The binder covers a varied surface on the Mrr domain of a type IV restriction endonuclease protein from Candidatus Prometheoarchaeum syntrophicum. It includes a cluster of aromatic side chains, a helix rich in charged residues, and a neighboring helix that turns into a strand. The structures here come from modeling, so every effect on binding is a prediction and none is measured.

Target: MDVQKKMENELSLTELTKKFFSRKYEYIIPENPIKGRSGQKWKFNAFVMYENQKYGVFIREWNRSIGVNQIRQLEKACRDTKCAGGIIVGDTFSCNAEIFGENLGIQVVERSTLVQKMQNGI

Starting binder, an 83-residue helical minibinder: GEDEDEDDFLDALLDRLMGGEFSPGKDEFYRRWQERRQKILEDFKGDFDPDARFRLYREMRPAFRRLLLEYFEEIIEEIESSG

In silico complex, binder last:
């Protein structure tokens, strides 16, 4: 049994997300909510920088399916704070969540995808 | 800005479409979207690569919103020509 692979499967979703994206991208964890142009304050779990553009990150460590409403909330947060797009990470998503995220510029990322890509060296 | 006002307008249109306020409704809209989405996907080869994913989603959002606007304009034009 590969001890490294087993340990990676046991990481929290937050730790796994940071580990995965920090390998290639600047990964920023904000200390405080971000005030948007609307005046509303948004709590991002992190930002990922790609080609000098900021991508807002939501991480939902939920035992239930993550629905499209969370994807809409991230997109609204990203628009309000001038992010280029967003990334939402969870264990389980509702049907068609990935396509719905595509429509809004939000990458929908499952834990299993992160684990697989880290094990394959990406 | 002007782009942000358009986004708010298009978000409201999407909510109304999903709520059944238009005919033809959301099923026809999404049928058309799948055709355009497929063409976009042909350019990006479908593998998980974070760089490719960032670029793909940068393309998808404006294409979706453009179709939503076209769909709404088509419905309005059809109503006006039916009067």
């Amino acid at each position: 049994m590969d001890v490294q692979k087993k340990m990676e499967n046991e990481l929290s979703l937050t730790e796994l997300t940071k580990k995965f994206f920090s390998r290639k991208y600047e990964y920023i964890i904000p200390e405080n909510p971000i005030k948007g142009r609307s005046g509303q304050k948004w709590k991002f779990n992190a930002f990922v920088m790609y080609e000098n553009q900021k991508y807002g990150v939501f991480i939902r460590e939920w035992n239930r399916s993550i629905g499209v409403n969370q994807i809409r909330q991230l997109e609204k947060a990203c628009r309000d704070t001038k992010c280029a797009g967003g990334i939402i990470v969870g264990d389980t998503f509702s049907c068609n969540a990935e396509i719905f995220g595509e429509n809004l510029g939000i990458q929908v990322v499952e834990r299993s995808t992160l684990v697989q890509k880290m094990q394959n060296g990406i | 800005g002007e782009d942000e006002d358009e986004d708010d307008f298009l978000d409201a249109l999407l909510d109304r479409l999903m709520g059944g306020e238009f005919s033809p409704g959301k099923d026809e809209f999404y049928r058309r979207w799948q055709e355009r989405r497929q063409k976009i996907l042909e350019d990006f080869k479908g593998d998980f690569d974070p760089d490719a994913r960032f670029r793909l989603y940068r393309e998808m959002r404006p294409a979706f919103r453009r179709l939503l606007l076209e769909y709404f304009e088509e419905i309005i034009e059809e109503i006006e020509s039916s009067g």

Step 1 makes the binder edit W33->F in helix 2, where the tryptophan lies against target N103 and hydrogen bonds to it. The edit is predicted to impair binding severely, and the model cannot place the binder reliably. Phenylalanine is smaller and lacks the indole NH, so the loss of that hydrogen bond is a plausible cause.

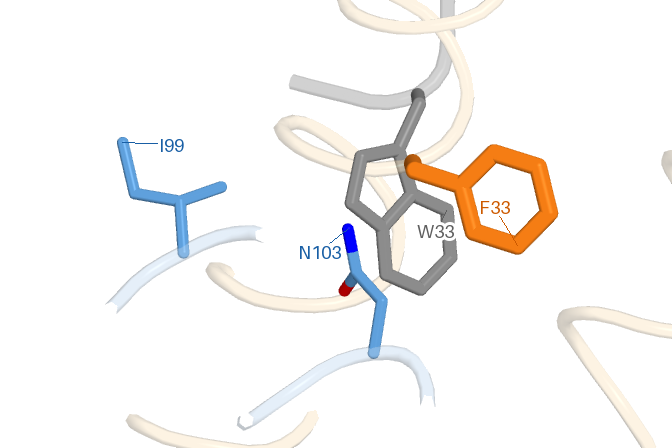
W33->F near target I99 and N103, with the old side chain gray, the new one orange and target residues blue. Dashes in these pictures mark polar contacts in a single prediction; the text follows the consensus of the predictions, so the two can differ.

Step 2 combines L14->S, D47->S and F54->P. Binder L14 grazes target R72, D47 sits in a loop without a lasting partner, and F54, in helix 3, nestles among target Y25, Y50, Y55, I87 and Q107. Predicted affinity decreases sharply, leaving no dependable pose. Proline is the likeliest culprit, since it removes a well-packed ring and can disrupt a helix.

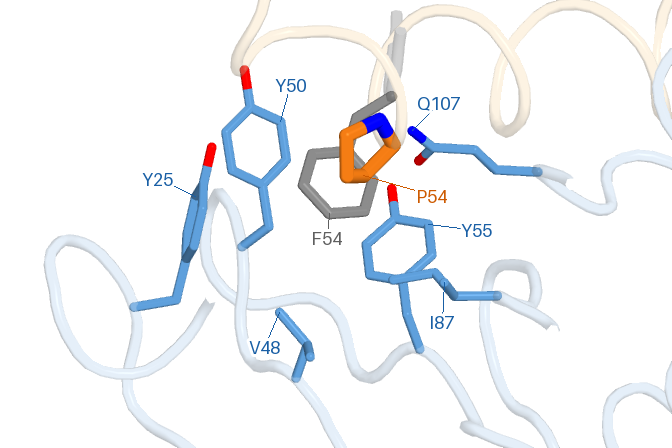
F54->P with target Y25, Y50, Y55, I87 and Q107.

Step 3 tries P50->Q at the start of helix 3, where the proline rests on target F20 and Y25. This is predicted to improve binding, and Q50 enters the working design. The glutamine lies against target F21 and Y25 and hydrogen bonds to Q107, while binder E4 and D8 lose salt bridges elsewhere. The gain probably comes from a longer side chain that packs against the rings and adds a polar tip.

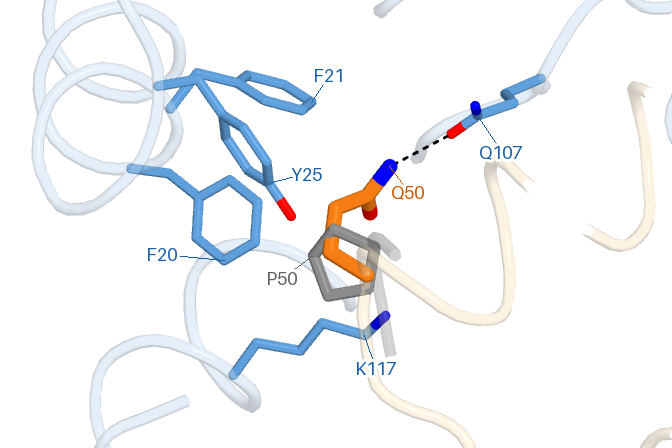
P50->Q with target F20, F21, Y25 and Q107.

Step 4 brings F54->L, Y57->H and R58->W to helix 3. Binder F54 sits in the aromatic cluster, Y57 covers target E102 and G105 through Q107, and R58 pairs with target E51. The set is computed to be strongly unfavorable. H57 keeps the tyrosine's partners, but L54 no longer reaches target I87 or Q107, and W58 trades the salt bridge for packing on Q53 and A84. Poorer filling of the cluster and the lost charge pair may both contribute.

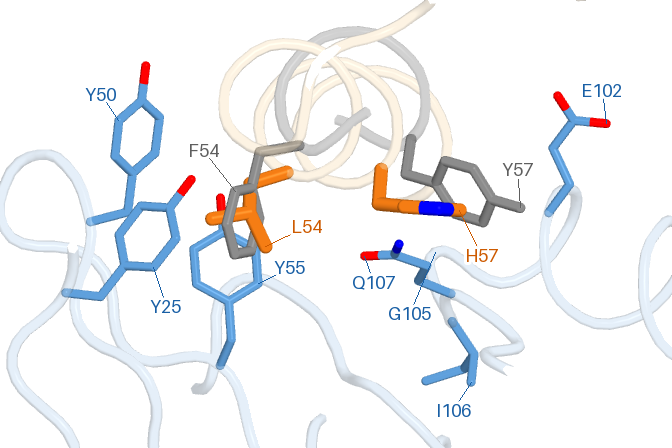
F54->L and Y57->H with target Y25, Y50, Y55, E102 and Q107.

Step 5 pairs F54->M with R58->N, again replacing the ring in the cluster and the partner of target E51. Predicted affinity decreases. M54 touches only target Y50 and Y55, and N58 hydrogen bonds to Q53 and Y55. These neutral bonds apparently cannot make up for the lost packing and salt bridge.

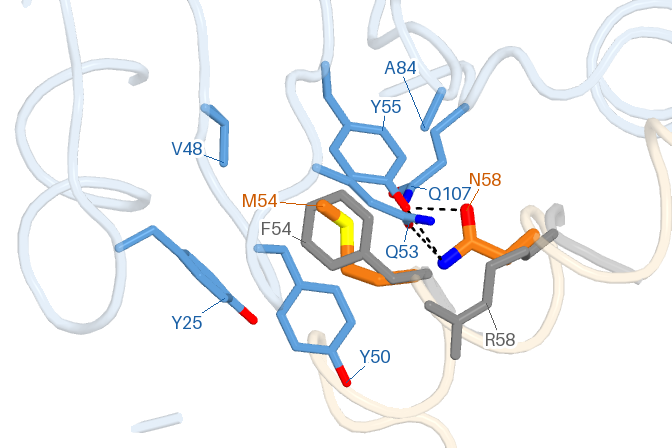
F54->M and R58->N with target Y25, Y50, Q53 and Y55.

Step 6 makes D7->L and R55->A. Binder D7, in helix 1, forms a salt bridge with target R79, and R55 leans on target Y50. Together they are predicted to destabilize the complex. L7 settles against target R37, while A55 has no lasting contact. The lost charge pair or the lost cover for Y50 could account for the result.

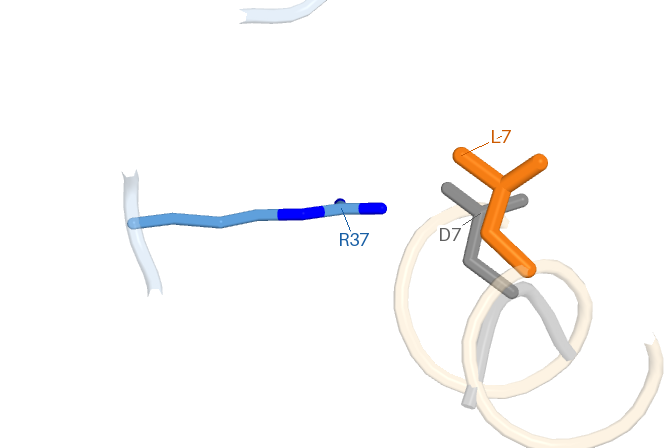
D7->L beside target R37, with the old binder laid onto the new pose.

Step 7 joins D7->P, D51->Q and R53->A. Binder D7 pairs with target R79, while D51 pairs with K24, hydrogen bonds to Y25 and touches Y50. Binder R53 reaches target E98, Q107 and the V108 backbone, close to the like charge of K117. The combination is predicted to be damaging. P7 loses its partner, Q51 keeps only target Y50, and A53 just brushes Q107. With so many polar links gone, no single edit can be blamed.

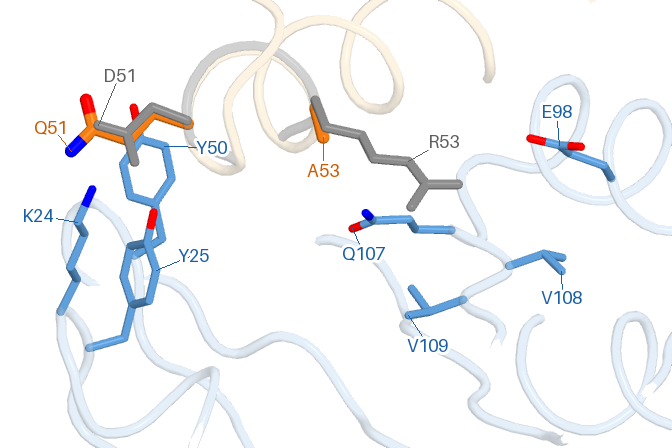
D51->Q and R53->A with target K24, Y25, Y50, E98 and Q107.

Step 8 introduces E4->L in helix 1 and K26->V in helix 2, where neither old residue holds a steady contact with the target. The pair is predicted to be advantageous, and both edits carry forward. L4 lies against target R37 and S38, and binder R61 gains hydrogen bonds to the backbone of target C83 and A84. Added packing may help, but V26 stays off the interface and could act through the binder's own fold.

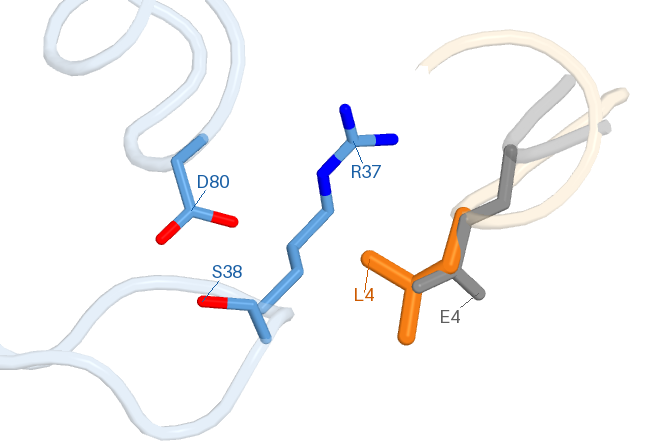
E4->L with target R37, S38 and D80.

Step 9 applies L4->Y, L10->W and F54->V. Binder L4 touches target R37 and S38, L10 touches R79, and F54 fills the cluster. A large decrease in affinity is predicted, with the binder's position left uncertain. Valine is probably too short for the cluster, though the bulkier rings on helix 1 might also interfere.

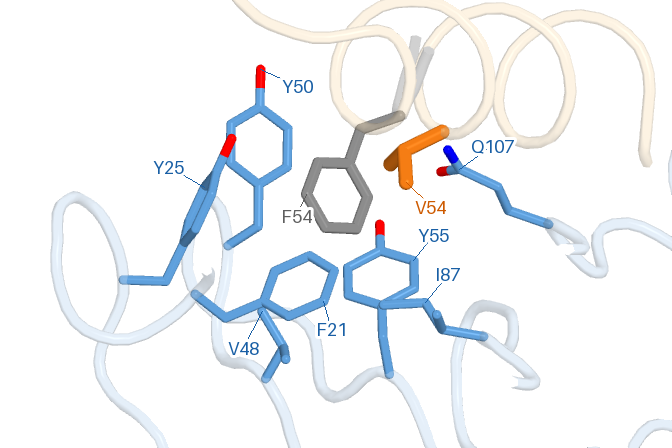
F54->V with target F21, Y25, Y50, Y55 and I87.

Step 10 couples L14->A with D51->F. Binder L14 now rests on target L104, and D51 has its links to target K24, Y25 and Y50. These edits are predicted to destabilize the complex greatly, and no trustworthy pose emerges. Phenylalanine cannot reproduce the aspartate's polar bonds and alanine offers little packing, so either could matter.

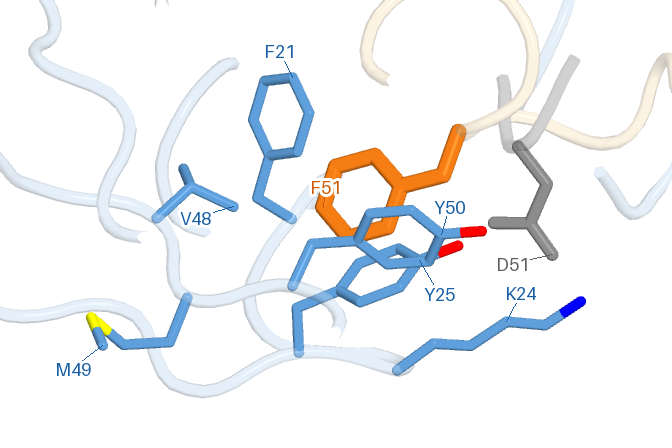
D51->F with target K24, Y25 and Y50.

Step 11 makes D11->W, L14->Y and F54->E. Binder D11 bridges target R72 and R79 near the like charge of E75, L14 meets target L104, and F54 occupies the cluster. The result is computed to be highly unfavorable, and the placement is unreliable. Likely costs include the removal of two salt bridges and the introduction of a charge into a largely nonpolar pocket.

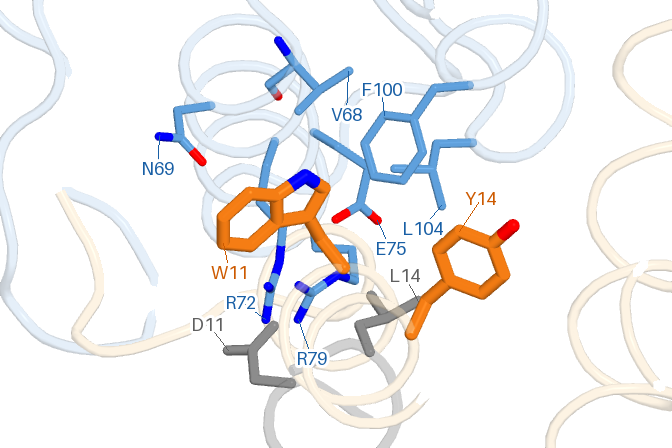
D11->W and L14->Y with target R72, E75, R79 and L104, the variant laid onto the earlier design's pose.

Step 12 tries D15->E, L41->V and F64->H. Binder D15 pairs with target R72, L41 has no regular target partner, and F64 covers target N103 and L104. The set is predicted to impair binding. E15 loses the salt bridge despite keeping its charge, V41 stays out of contact, and H64 retains only target N103. This suggests that reach matters at binder position 15, or that target L104 prefers a nonpolar neighbor.

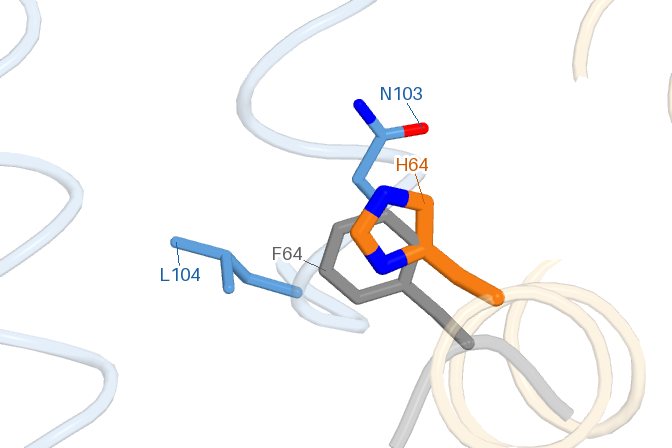
F64->H with target N103 and L104.

Step 13 combines L10->Y, R37->K and Y57->N. Binder L10 lies on target R79, binder R37 pairs with target E102, and Y57 spans target E102 and G105 through Q107. Predicted affinity increases, and all three join the working design. Y10 stays on target R79, K37 keeps the salt bridge and adds a hydrogen bond to N103, and N57 hydrogen bonds to Q107. Binder F54 also gains target F21 and V48. The smaller asparagine may let helix 3 seat more closely, but the credit belongs to the set.

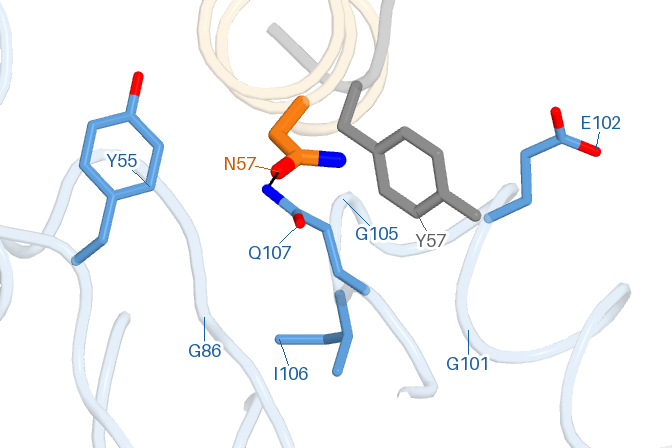
Y57->N with target E102, G105, I106 and Q107.

Step 14 makes R53->I and M60->I. Binder R53 now touches target Q107 near the like charge of K117, and M60 lies on target E102. The pair is predicted to be tolerated, with little change, and is not kept. I53 still meets target Q107 and I60 shifts to N103 and G105, while binder N57 loses Q107. Relief of charge repulsion may offset that loss.

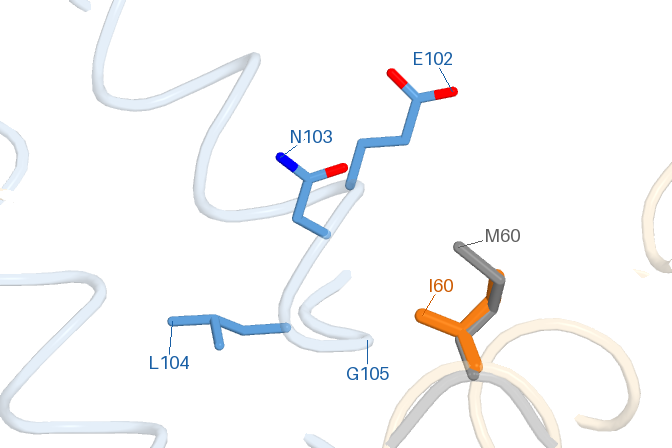
M60->I with target E102, N103, L104 and G105.

Step 15 makes G83->Q at the binder's C terminus, where the glycine has no stable contact with the target. Predicted affinity is essentially unchanged, and the working design keeps glycine. The glutamine finds no partner either, which probably explains the indifference.

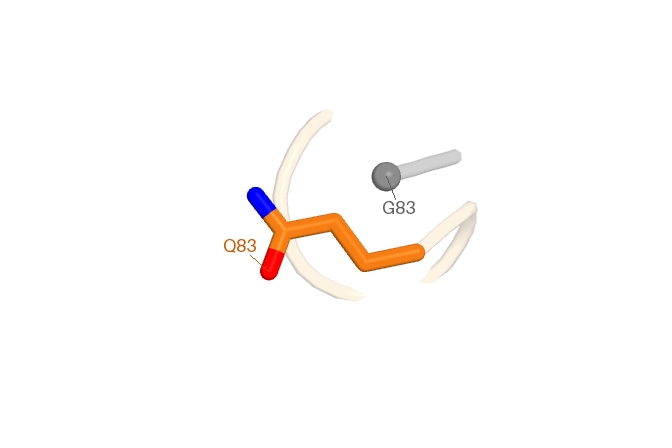
G83->Q, with no target residue near enough to draw.

Step 16 groups D7->A, F54->M and R61->Y. Binder D7 now pairs with target R37 and touches R79, and F54 fills the cluster. Binder R61 pairs with target E75, hydrogen bonds to the L104 backbone and rests on G105. The group is computed to be unfavorable. A7 loses its contacts, M54 gives up target F21 and Y25, and Y61 replaces a salt bridge with hydrogen bonds to E75 and R79 and packing that extends to L104. The new contacts seem insufficient to repay the lost charge pairs and ring packing.

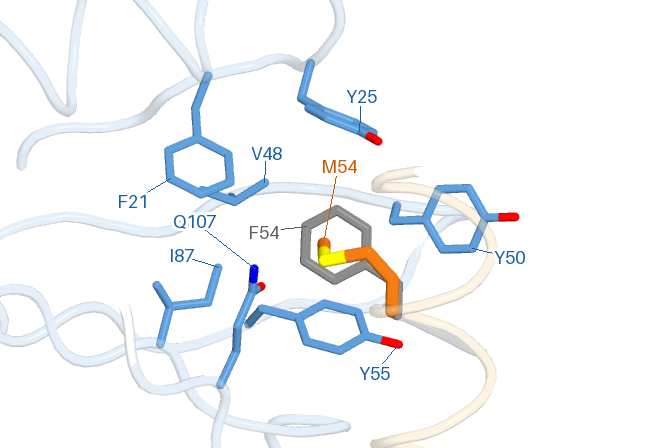
F54->M with target F21, Y25, V48, Y50, Y55 and I87.

The best design is the one from step 13, carrying E4->L, L10->Y, K26->V, R37->K, P50->Q and Y57->N. Its interface is modeled with confidence, and it is predicted to bind far better than the starting binder.

Final binder: GEDLDEDDFYDALLDRLMGGEFSPGVDEFYRRWQERKQKILEDFKGDFDQDARFRLNREMRPAFRRLLLEYFEEIIEEIESSG

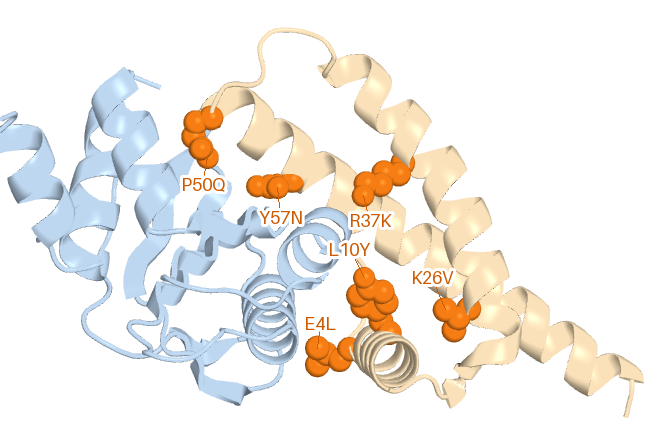
The whole final complex, with the target pale blue, the binder pale orange and side chains that differ from the start as orange spheres.

The predictions favor phenylalanine at binder position 54, filling the pocket of target F21, Y25, V48, Y50, Y55 and I87. Every variant that replaces it fares worse, although each also carries other edits. Around that ring they favor polar side chains: binder Q50 and N57 for target Q107, D51 for target Y25, and R58 for target E51. Of the retained edits, only Q50 is tested alone.

At target E102 through L104, the models favor binder W33, with its hydrogen bond donor, alongside K37 and the nonpolar F64. Elsewhere they favor complementary charge: aspartates at binder positions 7, 11 and 15 facing target R37, R72 and R79, and binder R61 facing target E75. Binder positions 53, 60 and 83 appear to allow some freedom. The changes to avoid, on these predictions, are shrinking or charging position 54, exchanging W33 for phenylalanine, and giving up salt bridges for extra bulk.